# Side-chain changes in a minibinder against QseC

The target was the histidine kinase domain of the sensor protein QseC from Escherichia coli.

Target sequence: DAAHELRSPLTALKVQTEVAQLSDDDPQARKKALLQLHSGIDRATRLVDQLLTLSRLDSLDNLQDVAEIPLEDLLQSSVMDIYHTAQQAKIDVRLTLNAHSIKRTGQPLLLSLLVRNLLDNAVRYSPQGSVVDVTLNADNFIVRDNGPGVTPEALARIGERFYRPPGQTATGSGLGLSIVQRIAKLHGMNVEFGNAEQGGFEAKVSW

Starting binder sequence: MREELLEQLRALFEEFKLMIRLAASGTPEERALGERAVREVESLYEETAAAVEAEDDPPERLYLIARFLRRAQRVVRRRSARLAEIRARRRQ

Backbone model:
Amino acid sequence: DAAHELRSPLTALKVQTEVAQLSDDDPQARKKALLQLHSGIDRATRLVDQLLTLSRLDSLDNLQDVAEIPLEDLLQSSVMDIYHTAQQAKIDVRLTLNAHSIKRTGQPLLLSLLVRNLLDNAVRYSPQGSVVDVTLNADNFIVRDNGPGVTPEALARIGERFYRPPGQTATGSGLGLSIVQRIAKLHGMNVEFGNAEQGGFEAKVSW
Amino acid sequence: MREELLEQLRALFEEFKLMIRLAASGTPEERALGERAVREVESLYEETAAAVEAEDDPPERLYLIARFLRRAQRVVRRRSARLAEIRARRRQ
Repeated sequence: DAAHELRSPLTALKVQTEVAQLSDDDPQARKKALLQLHSGIDRATRLVDQLLTLSRLDSLDNLQDVAEIPLEDLLQSSVMDIYHTAQQAKIDVRLTLNAHSIKRTGQPLLLSLLVRNLLDNAVRYSPQGSVVDVTLNADNFIVRDNGPGVTPEALARIGERFYRPPGQTATGSGLGLSIVQRIAKLHGMNVEFGNAEQGGFEAKVSW
Repeated sequence: MREELLEQLRALFEEFKLMIRLAASGTPEERALGERAVREVESLYEETAAAVEAEDDPPERLYLIARFLRRAQRVVRRRSARLAEIRARRRQ
């Protein structure tokens, strides 16, 4: 049941609200509290959306409404879709196609969601001015950032529901990579997470 | 659990109410706008609470919460835009 999973983000929001109430006569403190409340409600909304997505994915045994998906088109569309978000974060997203005419049978919306979650993760955790590289190969595609990467301990747990590596200050819920893993499993694909040789976090989706 | 989900829904509604009132502090016109937004979100909350109480399917209960959040945020955005218009006109 998802109800108890909402406790942690709602507790954080309640703390922010209580601080705002105690600072009622300071206009600058009031403005900061309002921004934090808006942000907290946005995070709660995204968390609920992700929990709903996982709930629906967990109830699926088989894919429905499958189509033959040209993966180069899938990746190109996904990079285009994240463009404004990446530009606001001053992140350069690059697409390299080492293979062409790669097609996979799958559910188009689920595969788009898989790629979107990988890109959101890369953009969210990359330092300003960073590059996110998306690479399509014959039997895989890779989303790689050039951020700090993760410790070996965190790497062993990454993709667990609600797991967030220590020291993370980003607003993620810890569910995005779980969604990627579940969608990949439904499509008979493998997902590997690791640290890239040149630094950064890497997600490899293979078939 | 349904009971825990209803508790969380009520907590979300209370946070929206405080956020609206804090944002709309000012002139009587601004406060009145805020109270109209609170009543709108309260109506959404009551509708959602009743729907969650009647719903036996756990994924559907979660959908109802998601819908409440989207609708309440839409109210807030609409009223914030109107509040900004009112404040801009006073500066002219």

All structures were modelled, and each verdict on binding is a prediction drawn from them rather than a measurement.

## p.Glu15Phe

Glu15, in the binder's first helix, lay against target Leu13, Lys14 and Thr17 and hydrogen-bonded to the threonine. With phenylalanine in its place, predicted binding improved, and this mutant became the working design.

The ring gave up the hydrogen bond but kept those neighbours and reached target Leu10. This leucine-rich surface probably suited an aromatic group better than a carboxylate, which is costly to remove from water.

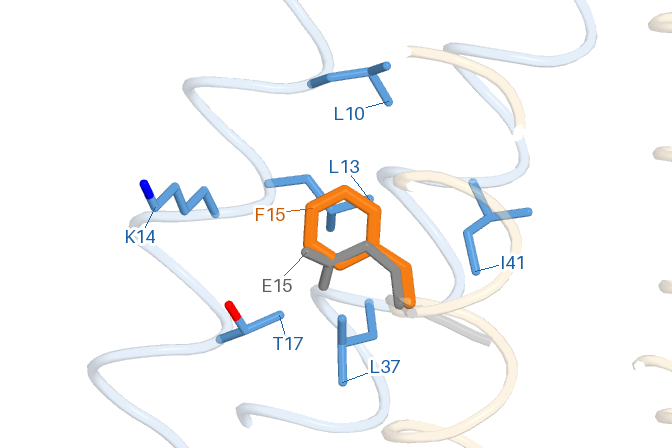
The change p.Glu15Phe, with the old side chain gray, the new one orange, and target residues including Leu10, Leu13, Lys14 and Thr17 blue. In every panel, a dashed line is a polar contact in that particular model; the discussion ignores those that don't recur across predictions.

## p.Leu18Tyr

One turn along the helix, binder Leu18 touched target Thr17 and Leu37. The tyrosine mutant was predicted to bind worse and was set aside.

Tyr18 added contacts with target Ala20 and Gln21, including a hydrogen bond to the latter's backbone, but binder Phe15 lost target Lys14 and Thr17. The larger side chain may have gained its contacts at its neighbour's expense.

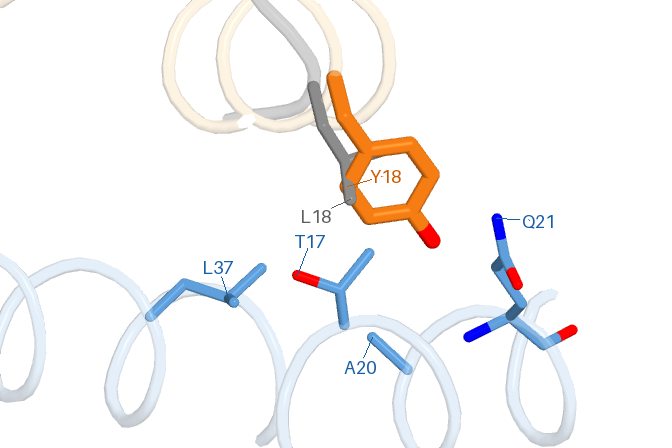
The change p.Leu18Tyr beside target Thr17, Ala20, Gln21 and Leu37.

## p.Arg70Tyr

Arg70, in the binder's third helix, formed a salt bridge with target Asp49. When it was changed to tyrosine, computed binding went down sharply, so arginine stayed.

The mutant could not be placed reliably on the target. Loss of the charge pair was a plausible cause, although a poor fit of the rigid ring could also have contributed.

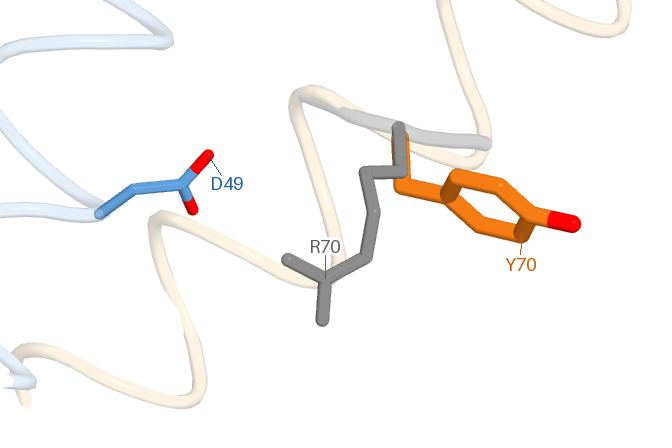
The change p.Arg70Tyr with target Asp49.

## p.Arg70Lys

The same arginine, partner to target Asp49, was next replaced by lysine. Predicted binding was essentially unchanged, and the working design retained Arg70.

Lys70 preserved the salt bridge. Taken with the tyrosine result, this suggested that a positive charge on a flexible chain mattered more than arginine's particular shape.

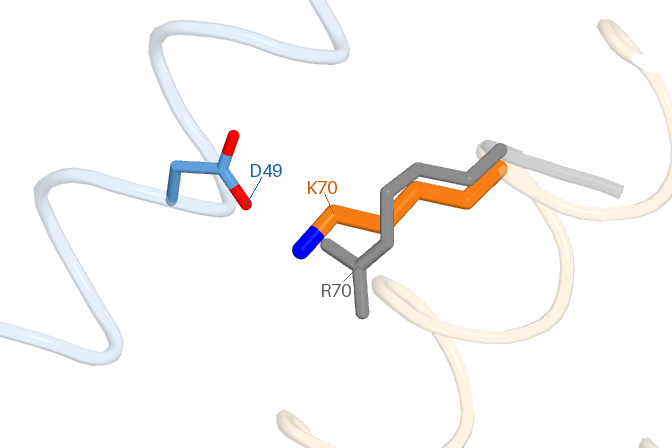
The change p.Arg70Lys with target Asp49.

## p.Leu5Trp

Near the start of the first helix, binder Leu5 rested on target Ala3. Tryptophan left predicted affinity about the same and was not adopted.

The indole extended to target Ala2 and Leu6, while binder Leu62 lost target Ala2 and other contacts shifted. Gains and losses may have cancelled.

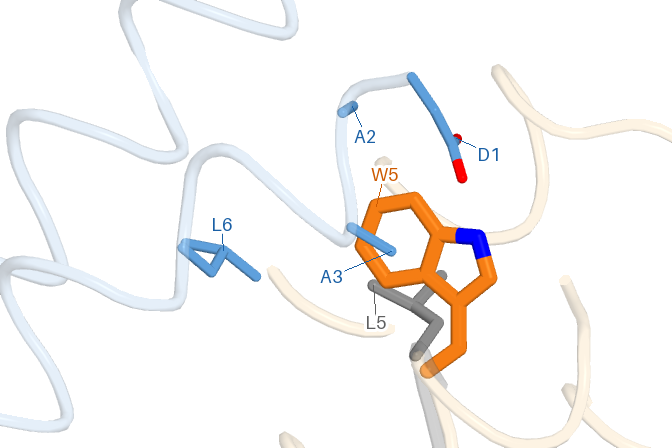
The change p.Leu5Trp near target Asp1, Ala2, Ala3 and Leu6.

## p.Leu12Ile

Binder Leu12, which met target Leu10 from the first helix, was exchanged for its isomer isoleucine. Predicted affinity was far lower, and leucine was kept.

No dependable model of the complex emerged. Because the two residues are similarly hydrophobic, shape was the likelier cause: isoleucine branches next to the backbone, which might have disturbed packing against the target or within the binder.

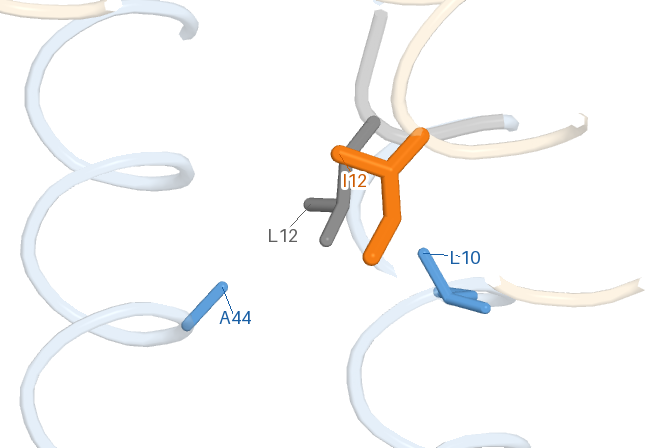
The change p.Leu12Ile with target Leu10 and Ala44.

## p.Leu22Ser

Toward the end of the first helix, binder Leu22 contacted target Leu34. Serine here was expected to hurt binding severely and was not carried forward.

The mutant's position on the target was too uncertain for contacts to be assigned. A small hydroxyl-bearing side chain presumably could not cover the nonpolar surface that leucine had shielded.

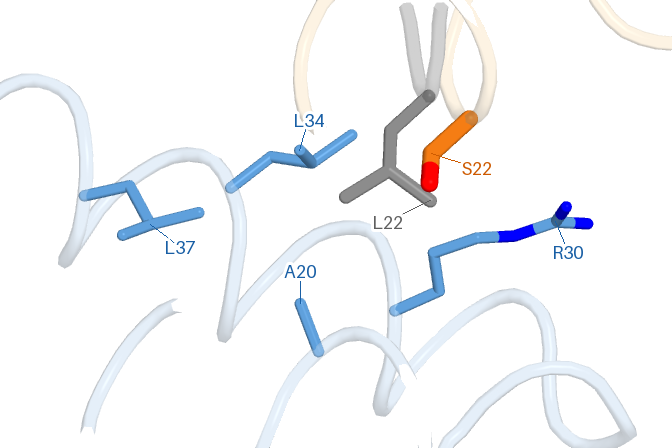
The change p.Leu22Ser with target Ala20, Arg30, Leu34 and Leu37.

## p.Tyr63Glu

Tyr63, in the binder's third helix, leaned on target Leu52. On its replacement by glutamate, computed binding went up, and Glu63 joined Phe15 in the working design.

Glutamate still touched Leu52 and also formed a salt bridge with target Arg56. Its methylene groups apparently supplied enough packing while its charged tip complemented the basic residue next door.

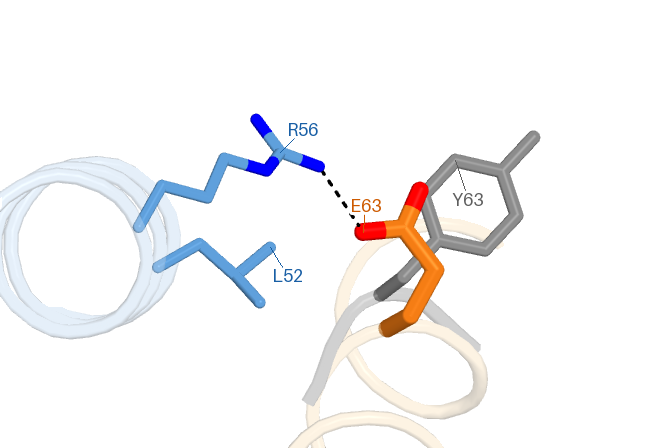
The change p.Tyr63Glu beside target Leu52 and Arg56.

## p.Pro59Ser

At the head of the third helix, binder Pro59 only grazed target Leu52 and Ser55. The serine mutant was predicted to bind about equally well, so proline remained.

Ser59 made a hydrogen bond to target Ser55. Such a bond at the edge of an interface may do little more than replace bonds to water.

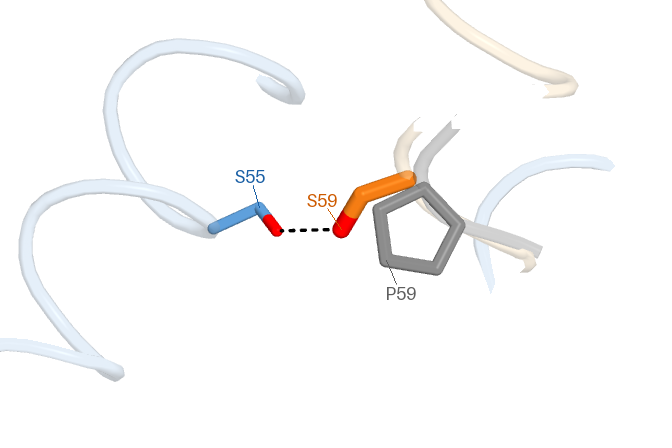
The change p.Pro59Ser with target Ser55.

## p.Ala66Tyr

Ala66, in the binder's third helix, scarcely reached target Val48, Asp49 and Leu52. Changing it to tyrosine left computed binding level, and the change was dropped.

The ring lay across these residues and target Thr45, but binder Leu69 lost its contact with target Val48. The added bulk may have redistributed packing without improving it.

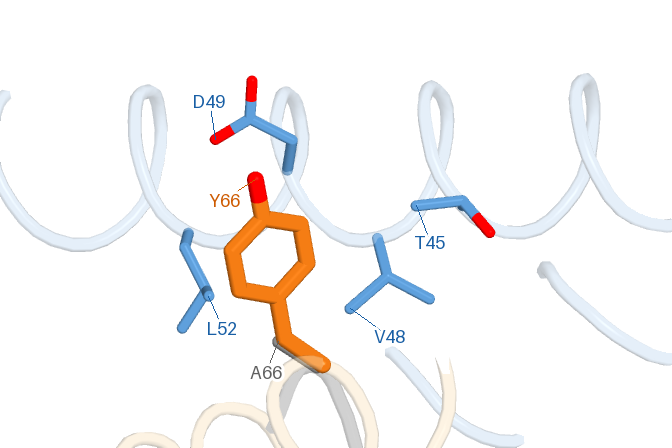
The change p.Ala66Tyr among target Thr45, Val48, Asp49 and Leu52.

## p.Leu5Trp in the presence of Glu63

Binder Leu5, still against target Ala3, was changed to tryptophan in the updated working design. Predicted binding was again unchanged, and leucine stayed.

As before, Trp5 spanned target Ala2, Ala3 and Leu6 while binder Leu62 lost Ala2. The repetition supported the idea of an even trade.

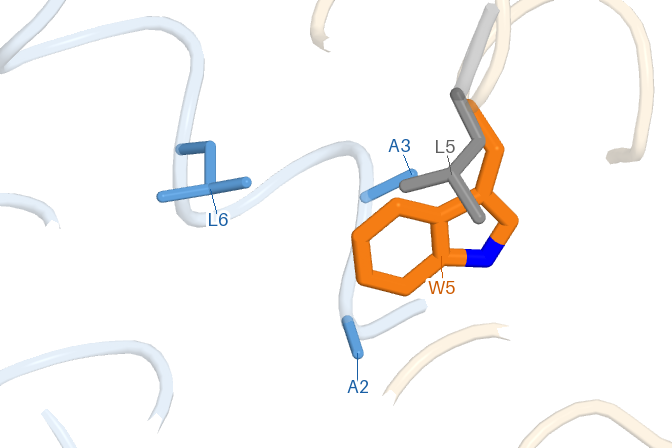
The change p.Leu5Trp with target Ala2, Ala3 and Leu6.

## p.Glu4Leu

Glu4, early in the binder's first helix, touched target Ala3 and His4 and paired with the charge of target Arg7. Leucine made no appreciable difference to predicted affinity and was not retained.

Leu4 contacted the same residues without the salt bridge. Either packing against the arginine compensated, or this peripheral charge pair had contributed little.

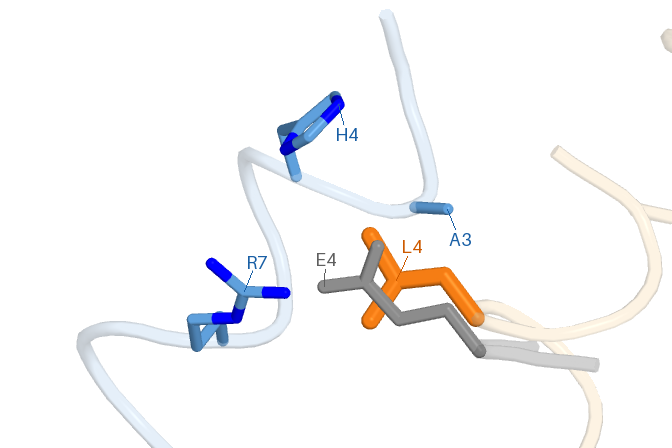
The change p.Glu4Leu beside target Ala3, His4 and Arg7.

## p.Leu62Val

From the third helix, binder Leu62 nestled among target Ala2, Val48, Leu51 and Leu52. The valine mutant was predicted to bind much worse and was discarded.

Its modelled placement was unreliable. Valine is shorter and less favourable in helices, so it may have left this hydrophobic site underfilled or unsettled the helix.

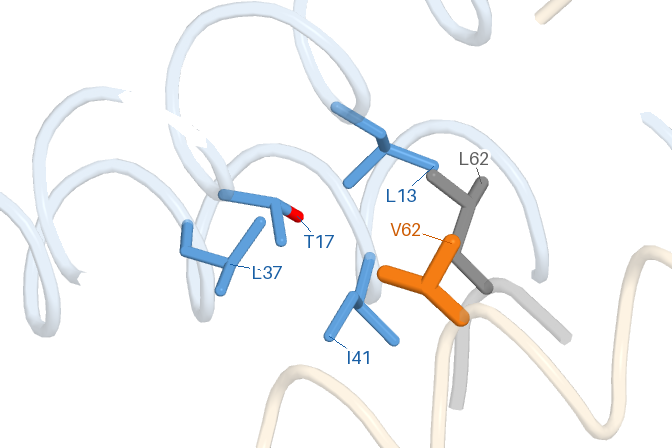
The change p.Leu62Val, with the old binder laid onto the new pose, near target Leu13, Thr17, Leu37 and Ile41.

## p.Ser25Trp

Ser25, in the loop after the binder's first helix, made only glancing contact with target Arg30. With tryptophan there, computed binding held steady, and the working design kept serine.

Trp25 lay against target Asp24 and Arg30 without altering other contacts. Covering these charged residues at the rim probably offered little hydrophobic benefit.

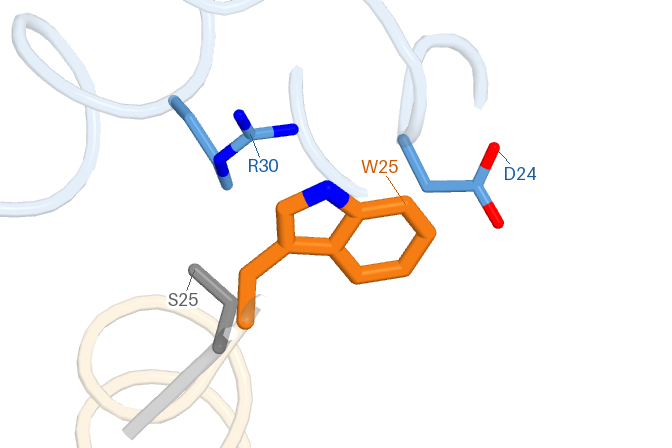
The change p.Ser25Trp with target Asp24 and Arg30.

## p.Ala66Gln

Binder Ala66, on the fringe of target Val48, Asp49 and Leu52, was this time changed to glutamine. Predicted affinity was slightly higher, and the change entered the working design.

Gln66 fitted against Val48 and Leu52 and hydrogen-bonded to Asp49, whose salt bridge with binder Arg70, absent from the preceding working model, reappeared. Since tyrosine had added packing without benefit, the small gain may have come from this polar network.

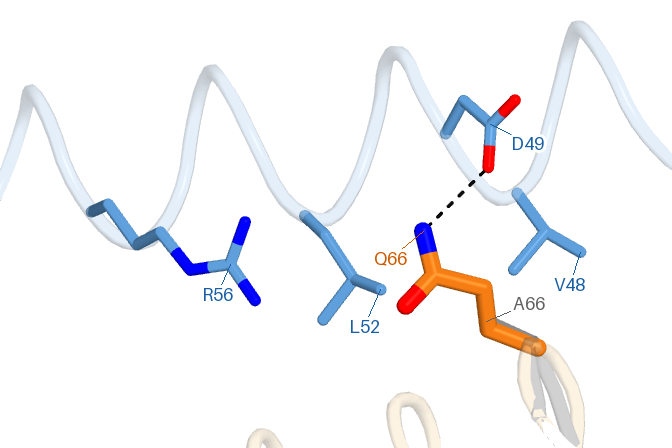
The change p.Ala66Gln among target Val48, Asp49, Leu52 and Arg56.

## p.Gln8Phe

Gln8, in the binder's first helix, ran alongside target Leu6, Arg7 and Leu10. Phenylalanine was expected neither to help nor to hurt binding and was not adopted.

The ring left Arg7 and reached target Pro9, Leu13 and Val48, while binder Glu7 gained a salt bridge with target Lys14. However, binder Leu12 and Phe15 both lost target Leu10, possibly offsetting these gains.

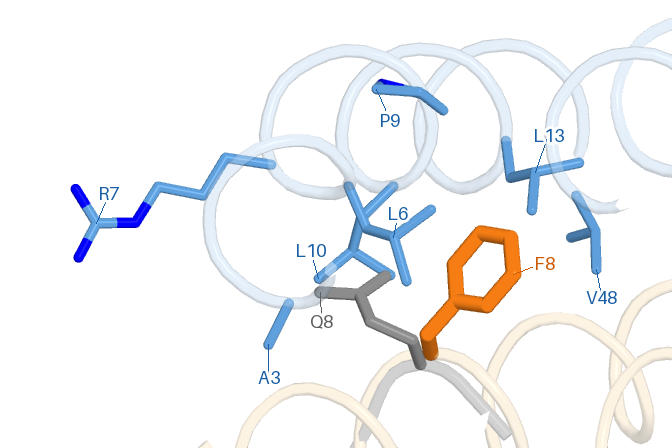
The change p.Gln8Phe with target residues including Leu6, Pro9, Leu10, Leu13 and Val48.

## The design with p.Glu15Phe, p.Tyr63Glu and p.Ala66Gln

The best design overall carried these three changes. It was predicted to bind far better than the starting binder, and its interface was modelled with moderate confidence.

Final binder sequence: MREELLEQLRALFEFFKLMIRLAASGTPEERALGERAVREVESLYEETAAAVEAEDDPPERLELIQRFLRRAQRVVRRRSARLAEIRARRRQ

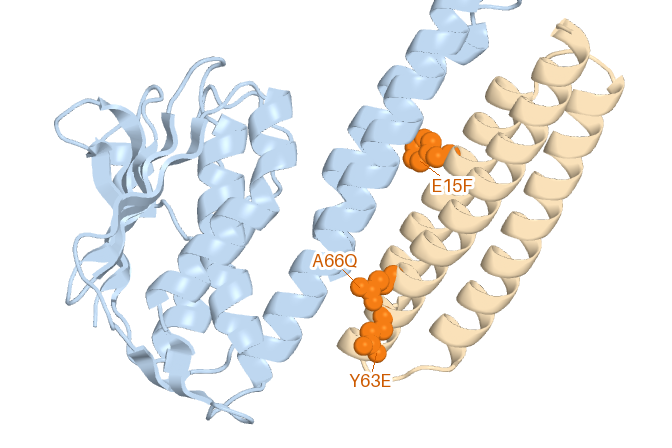
The whole final complex, with the target pale blue, the binder pale orange, and the side chains of Phe15, Glu63 and Gln66 as orange spheres.

The predictions favoured a binder that presented hydrophobic side chains from its first and third helices. On the first, they preferred Leu12 against target Leu10, Phe15 near target Leu10 and Leu13, leucine over tyrosine at position 18, and Leu22 against target Leu34. On the third, they preferred Leu62 among target Val48, Leu51 and Leu52. Binder Phe16, Met19, Leu69 and Gln73 also lined the modelled interface but were never varied.

Beside this nonpolar surface, the predictions favoured matched polar groups: glutamate at binder position 63 for target Arg56, arginine or lysine at 70 for target Asp49 and, more modestly, glutamine at 66 for the same aspartate. Large aromatic residues at binder positions 5, 8, 25 and 66 made new contacts without raising predicted affinity. The changes most to be avoided, by these predictions, were those that shortened or reshaped the leucines at 12, 22 and 62 or replaced the positive charge at 70 with a neutral ring.